# A nanobody on the surface of a Nostoc endonuclease

The target is an endonuclease I family protein from Nostoc, possibly a single domain of it. Its binding site combines a hydrophobic patch with a polar, charged rim.

Target sequence: MNTEHVWPQSKGAQKGNAKSDLHHLFPAREDINTERGNKPFDDIADTSTKKWYRNDTVQSTIPTSAIDEFSESASSKFEPREKVKGDIARAIFYFYTIYRDQAKKVEENYFQNQRQTLCKWNQQDLPDITEIERSHAIAQFQGNENPFVLDVTLAERAYCNS

Starting nanobody: QVQLQESGGGLVQAGGSLRLSCAASGREGSIAFMGWFRQAPGKEREFVATVIVDDNETVYADFVKGRFTLSRDNAKNMVYLQMNSLKPEDTAVYYCGAMGLKESRNSIEVSIYWGQGTQVTVSS

Here is the predicted structure of the unmutated complex.
Amino acid sequence: MNTEHVWPQSKGAQKGNAKSDLHHLFPAREDINTERGNKPFDDIADTSTKKWYRNDTVQSTIPTSAIDEFSESASSKFEPREKVKGDIARAIFYFYTIYRDQAKKVEENYFQNQRQTLCKWNQQDLPDITEIERSHAIAQFQGNENPFVLDVTLAERAYCNS
Amino acid sequence: QVQLQESGGGLVQAGGSLRLSCAASGREGSIAFMGWFRQAPGKEREFVATVIVDDNETVYADFVKGRFTLSRDNAKNMVYLQMNSLKPEDTAVYYCGAMGLKESRNSIEVSIYWGQGTQVTVSS
């Protein structure tokens, strides 16, 4: 089990507070972390998916059941399992907002090319109590909340009205 | 459950040095971060230095300015904070902290563990 930088280090999270900011650090299997690499997040058509990941397994064929529990990889995109899509969207919005200058300095379009998908995921998968408690716990450790978790309207007002 | 035990605090003159130690024990888990925090009287607890366990990468608060060095002994689950060039404003209770990350079926969960703290007092 590795710690994944949801905002990839190669895309601007390799220095300073951005590298260790807990609001964008998620647990991931080592092989999934490597396969995701720095790919942007997106919805991937089932017929385009090259690898499907669930629990301890990986397969190259479309699952016959429990599809929502699989993360998916294609050559240039990664789709997390359904239940964490909102969490990931809010982590990306957080990172881009707090560390905008260093993110844009590396690749201005990295965020913009994902923005519509992340807006959709944020709307479809609203924060639950566990994610809110995660933000509170992280704040005890580093001194700040993720405002996109605490204010469900913030992403819409900041990034999704265009 | 993780337990953290600090040691190494004390009274020191300005310009002096101290080395804090933190021993981690208990059930092994997915501890992702370990670090040092401090709380001066009447102030909020603040970040001093942390390490990402997987990468062994360290991050320091801006006020450290190269005066403190965090190190680990992975074999013994120990984290150290070498504090040099101490100033009266470094006076605080210093806490060892650890954070575990766990993926649940519905979300990403965190667990936070704190030590009891060790007093550092820097006299002018």

Numbering is sequential along each chain, without an antibody scheme. The target's patch includes Leu22, Leu25, Phe26, Pro27, Ile138 and Phe141, and its rim includes Arg81, Lys83 and Asp87. The nanobody lays its CDR3 loop across both, while CDR2 reaches target Asn2, Thr3 and Lys19.

All structures and changes in binding described here are computed and scored, with nothing measured at the bench. Each design makes one replacement in the nanobody and is compared with the reference, the best design up to that point.

## The base of CDR3

V110A is expected to enhance affinity and becomes the reference. The nanobody's Val110 rests against target Arg134, and alanine keeps that contact with only a methyl group. The smaller side chain may let the loop settle more comfortably, although the contacts themselves do not explain the gain.

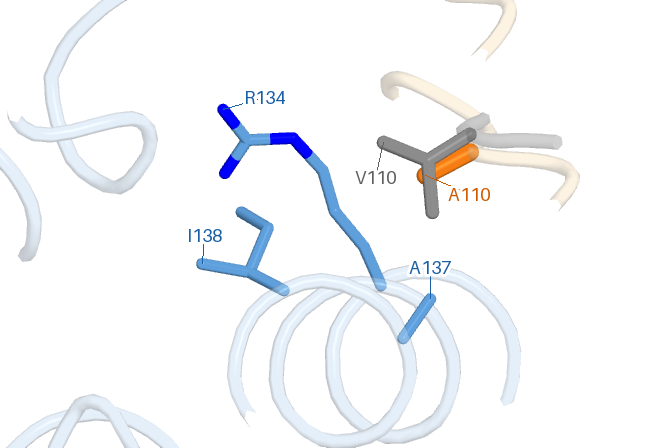
V110A beside target Arg134, Ala137 and Ile138, with the old side chain in gray, the new one in orange and target residues in blue. In every panel, a dashed line is a polar contact in that particular model; the discussion ignores those that don't recur across predictions.

L101W is inferior by the score. Leucine lies against target Pro27, and tryptophan reaches target Leu25 as well. Farther along the loop, however, nanobody Ser104 and Arg105 lose their backbone hydrogen bonds to target Arg81, and Ser107 loses its bond to target Asp87. The large indole plausibly shifts the loop.

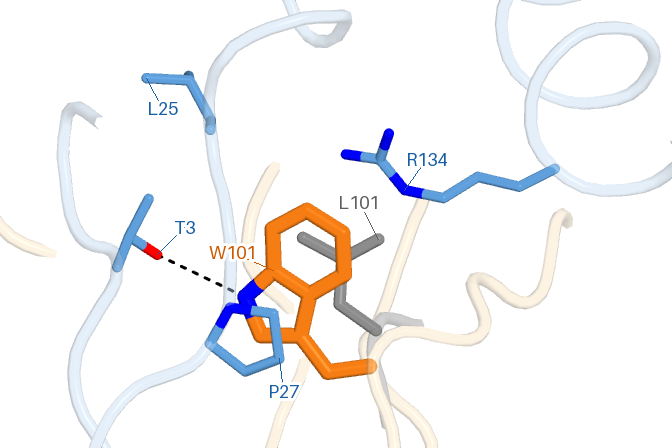
L101W with target Thr3, Leu25, Pro27 and Arg134.

L101F is expected to reduce affinity, so leucine stays. Phenylalanine extends the contact from target Pro27 to Leu22, Leu25 and Arg134, and the backbone of nanobody Ile108 gains a hydrogen bond to target Asp87. Nothing in these contacts accounts for the decline. Taken together, the two aromatic replacements suggest that a rigid ring fits here less well than leucine, even when it touches more.

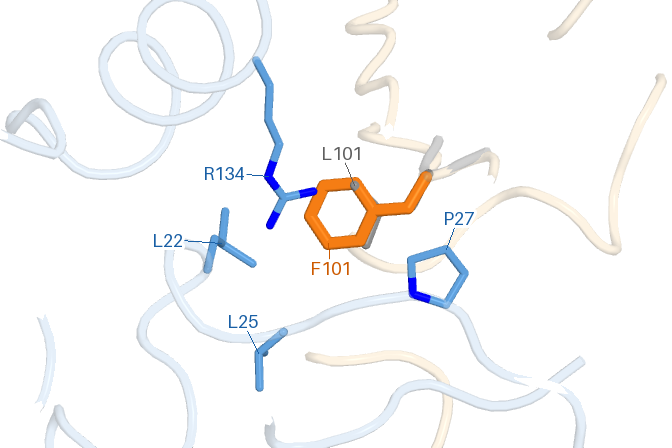
L101F among target Leu22, Leu25, Pro27 and Arg134.

With M99I the design is superior by the score, and the replacement is carried forward. Methionine spans target Leu22, Ala137, Ile138 and Phe141, whereas isoleucine concentrates on Leu22 and Phe141. Nearby, nanobody Phe33 now meets target Ser20, Leu101 meets target Leu25, and the Ile108 backbone bonds to target Asp87. A shorter, β-branched residue may steady the base of the loop and let its neighbors approach more closely.

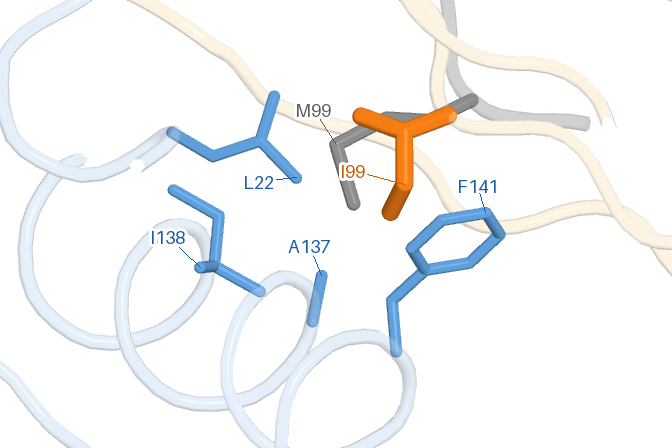
M99I with target Leu22, Ala137, Ile138 and Phe141.

## The tip of CDR3

N106G is expected to reduce affinity sharply and is set aside. The asparagine only grazes target Arg81, Lys83, Asp87 and Asp128, and glycine grazes just the first two. Nanobody Ile108 gains contact with target Val84, but the bonds from Ser104 and Arg105 to target Arg81, and from Ser107 to target Asp87, disappear. With so little direct contact at stake, glycine's flexibility may be unsettling this version of the loop.

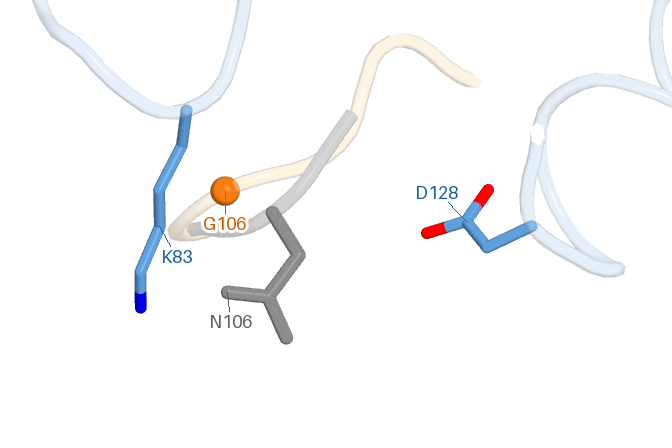
N106G near target Lys83 and Asp128.

I108F is expected to enhance affinity, giving a new reference. Isoleucine contacts target Phe26, Pro27 and Arg134. Phenylalanine keeps the first two, trades Arg134 for Val84 and Asp87, and preserves the backbone bond to Asp87. Nanobody Leu101 also reaches target Leu22, while Ala110 loses contact with target Ile138. The broad ring probably fills the space between patch and rim better, anchoring the loop there.

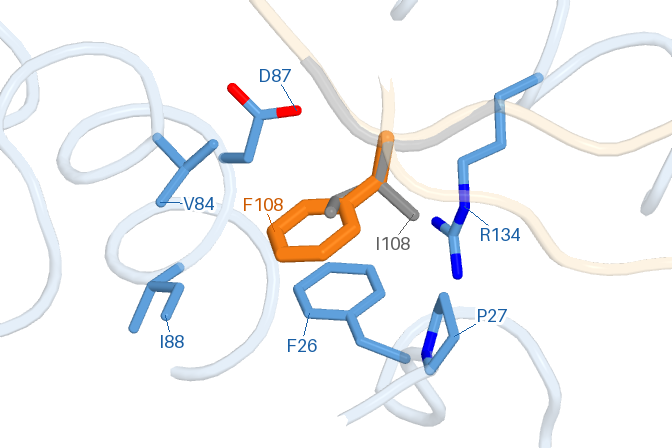
I108F among target Phe26, Pro27, Val84, Asp87, Ile88 and Arg134.

S107K leaves the score essentially unchanged, and serine is retained. Serine hydrogen-bonds to target Asp87 and touches Thr130. Lysine instead forms salt bridges with target Asp87 and Asp128 and bonds to the Lys83 backbone. Nanobody Asn106 takes up a backbone bond to target Arg81 and a contact with Lys83, but Ser104 and Arg105 lose their bonds to Arg81, and Leu101 leaves target Pro27. The gains and losses appear to cancel.

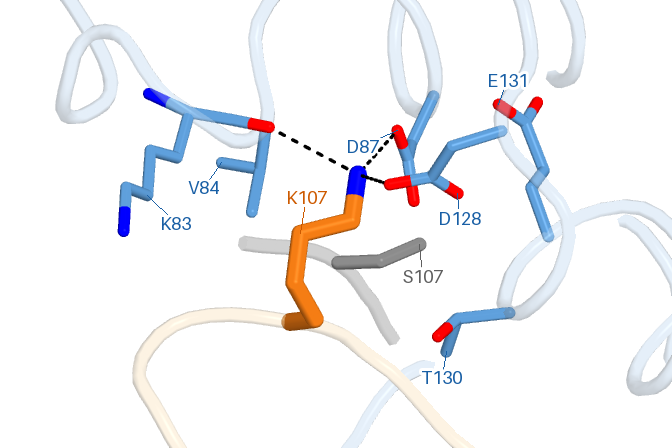
S107K with target Lys83, Asp87, Asp128 and their neighbors.

## Along the target helices and back to the tip

I112L is expected to make little difference to affinity and is not adopted. Both isomers lie against target Gln140 and Phe141. This position seems content with a medium-sized aliphatic side chain, wherever it branches.

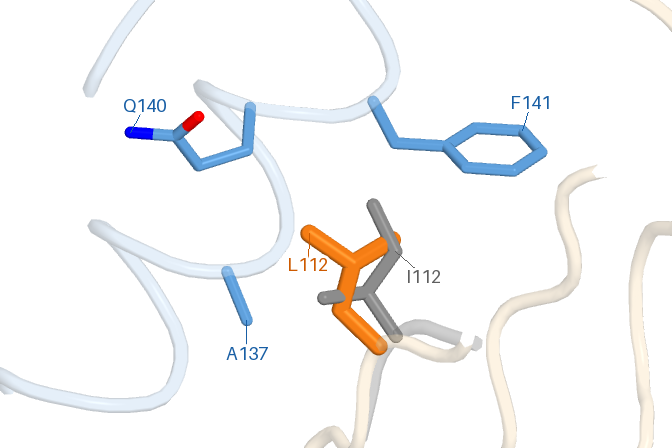
L112 and the isoleucine it replaces in I112L, beside target Ala137, Gln140 and Phe141.

N106G, now made in the reference containing Phe108, is about equal by the score, and asparagine remains. Ser104 and Arg105 of the nanobody again lose their backbone bonds to target Arg81, and Leu101 parts from target Pro27. This time, though, the Gly106 backbone bonds to Arg81 and the Arg105 backbone to target Lys83, where asparagine had made only glancing contacts. The two references differ only at position 108, so phenylalanine may hold the loop well enough for a flexible tip to find another arrangement.

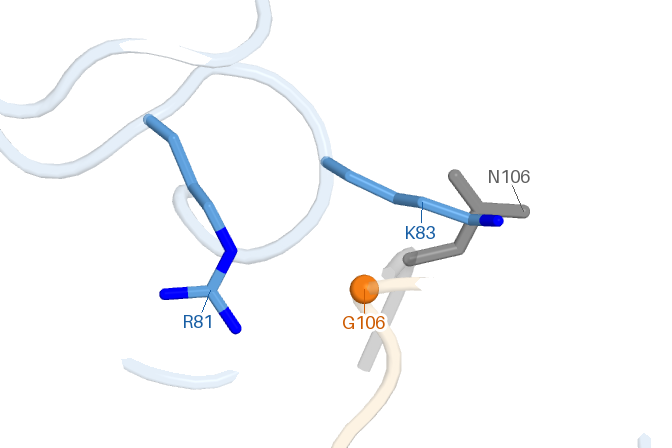
N106G near target Arg81 and Lys83, with the old binder laid onto the new pose.

E109Y brings no appreciable change in expected affinity and is not kept. Tyrosine rests on target Thr130 just as glutamate does. Nanobody Ser107 and Phe108 lose their hydrogen bonds to target Asp87, while Glu103 gains contact with target Pro27. Nanobody Arg105 meets target Glu69 but also nears the like charge of target Arg54. The loop's contacts are reshuffled with no evident benefit from the ring.

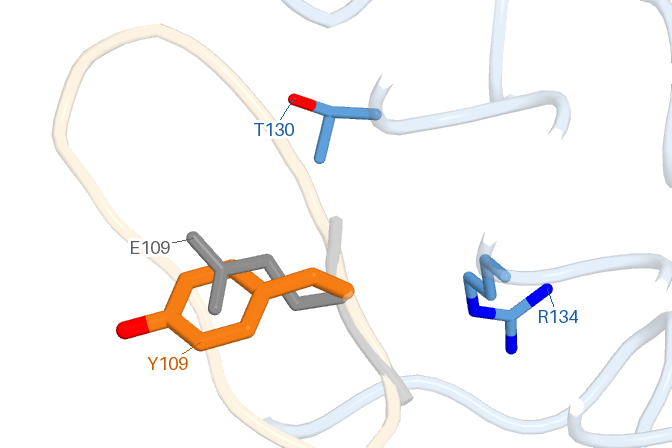
E109Y beside target Thr130 and Arg134.

F108L is far inferior by the score, so phenylalanine stays. In the reference the ring contacts target Phe26, Pro27, Val84 and Asp87. With leucine, no reliable binding arrangement is predicted, so its contacts cannot be interpreted. Ring size and shape probably matter more here than hydrophobicity alone. Isoleucine does support a complex in earlier designs, however, so an aromatic residue is not an absolute requirement.

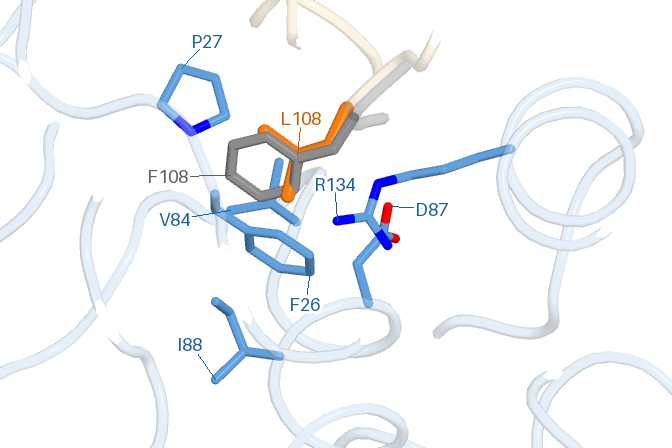
F108L with target Phe26, Pro27, Val84, Asp87, Ile88 and Arg134.

For E109S, expected affinity stays about level, and the reference stands. Serine gives up glutamate's packing against target Thr130 and merely brushes that residue and Arg134. Since acidic, aromatic and small polar residues all fare alike, this side chain seems to contribute little.

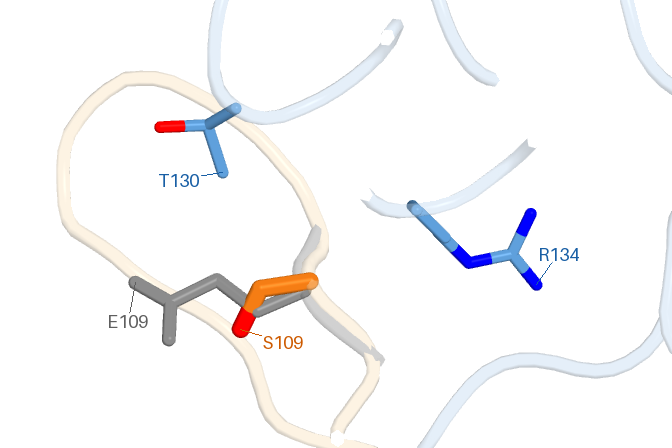
E109S beside target Thr130 and Arg134.

## The rim around Arg81 and Asp87

E103V is expected to reduce affinity and is dropped. The nanobody's glutamate lies along target Arg81 and forms a salt bridge with it. Valine, short and uncharged, makes only slight contact with target Met1, Pro27 and Arg81. Loss of the charge pair and its packing is the likely cost.

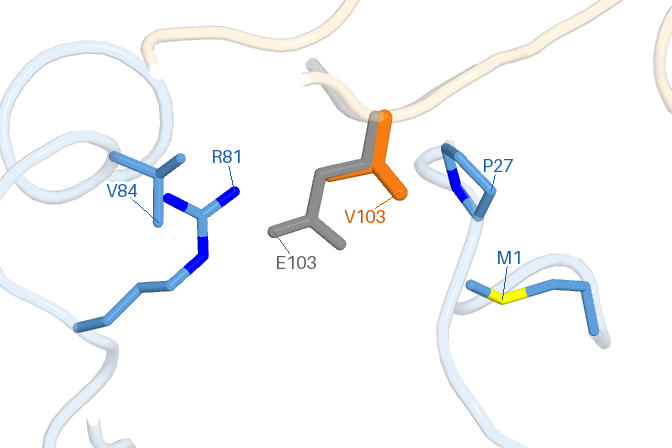
E103V with target Met1, Pro27, Arg81 and Val84.

S107G is comparable to the reference by the score and is not carried forward. Glycine lacks serine's hydrogen bond to target Asp87 and its contact with Thr130, and only skims Arg81 and Val84. The backbone of nanobody Phe108 also loses its bond to Asp87. These bonds appear dispensable, perhaps because water competes well for polar groups at the rim.

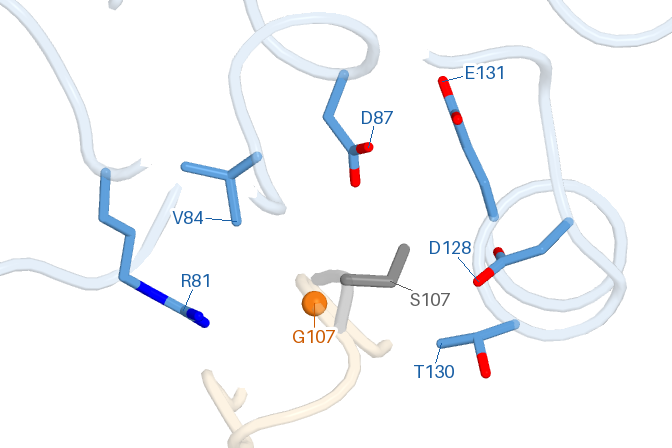
S107G with target Arg81, Val84, Asp87, Asp128, Thr130 and Glu131.

A large loss of affinity is expected from S104P, and serine is kept. Ser104 bonds to target Arg81 through its backbone, whereas the proline design yields no trustworthy model of the complex. Proline has no amide hydrogen and restricts backbone rotation. Because other designs lose this bond without penalty, a distorted loop is a likelier explanation than the missing bond alone.

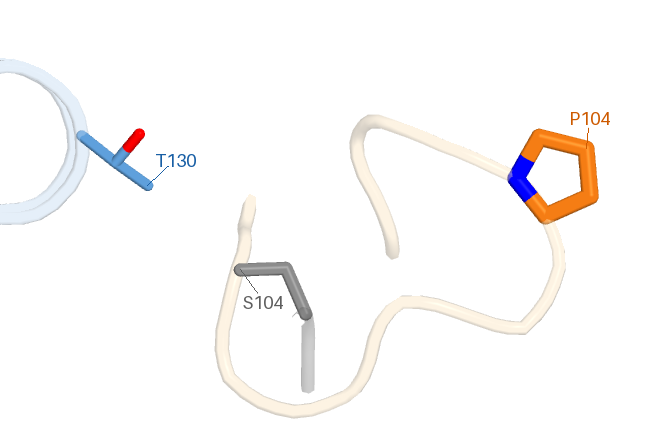
S104P near target Thr130, with the variant laid onto the earlier design's pose.

E103K is inferior by the score, leaving the reference in place. Lysine forfeits the salt bridge with target Arg81 and makes only marginal contact with it, Met1 and Pro27. It also puts a positive charge near the arginine. As neutral valine is inferior too, the missing acidic partner may explain the result without any need for repulsion.

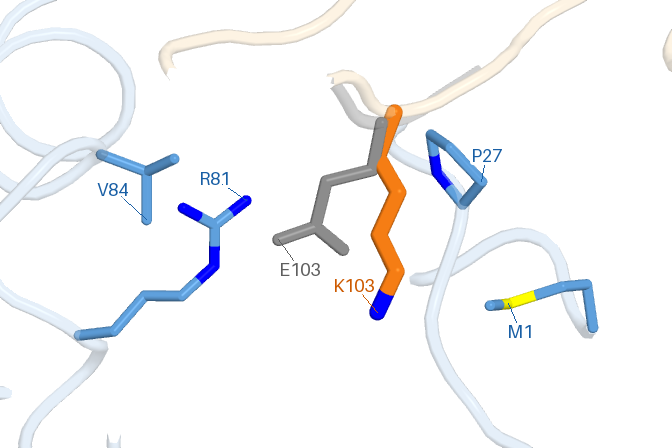
E103K with target Met1, Pro27, Arg81 and Val84.

## The assembled interface

The best design overall combines V110A, M99I and I108F. It is far superior to the starting nanobody by the score, and its interface is predicted with confidence.

Final nanobody: QVQLQESGGGLVQAGGSLRLSCAASGREGSIAFMGWFRQAPGKEREFVATVIVDDNETVYADFVKGRFTLSRDNAKNMVYLQMNSLKPEDTAVYYCGAIGLKESRNSFEASIYWGQGTQVTVSS

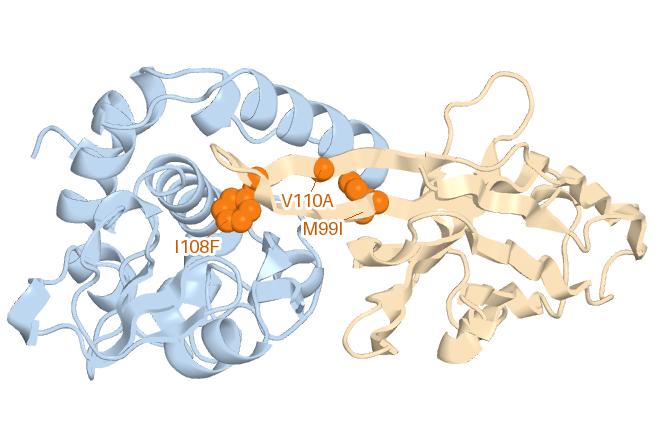
The whole final complex, with the target in pale blue, the nanobody in pale orange and the side chains changed by M99I, I108F and V110A as orange spheres.

The predictions favor hydrophobic side chains closely matched to each part of the patch. Nanobody position 108 does best with phenylalanine against target Phe26, Pro27 and Val84. Position 99 favors compact isoleucine, which in the final model meets target Leu22, Ile138 and Phe141. Position 101 prefers leucine to an aromatic ring, and 110 prefers alanine to valine.

At the rim, the predictions favor glutamate at nanobody position 103, paired with target Arg81. Positions 107 and 109 tolerate varied chemistry, and 112 accepts either isoleucine or leucine. The nanobody's Phe33, Phe37 and Thr50 also cover target Phe141, while its Asp54 bonds to target Thr3 and its Asp55 and Glu57 pair with target Lys19, though none of these positions is varied here.

The predictions argue against aromatic bulk at nanobody position 101, loss of the acid at 103, proline at 104 and leucine at 108. Glycine at 106 offers no gain and is tolerated only in the design that carries Phe108.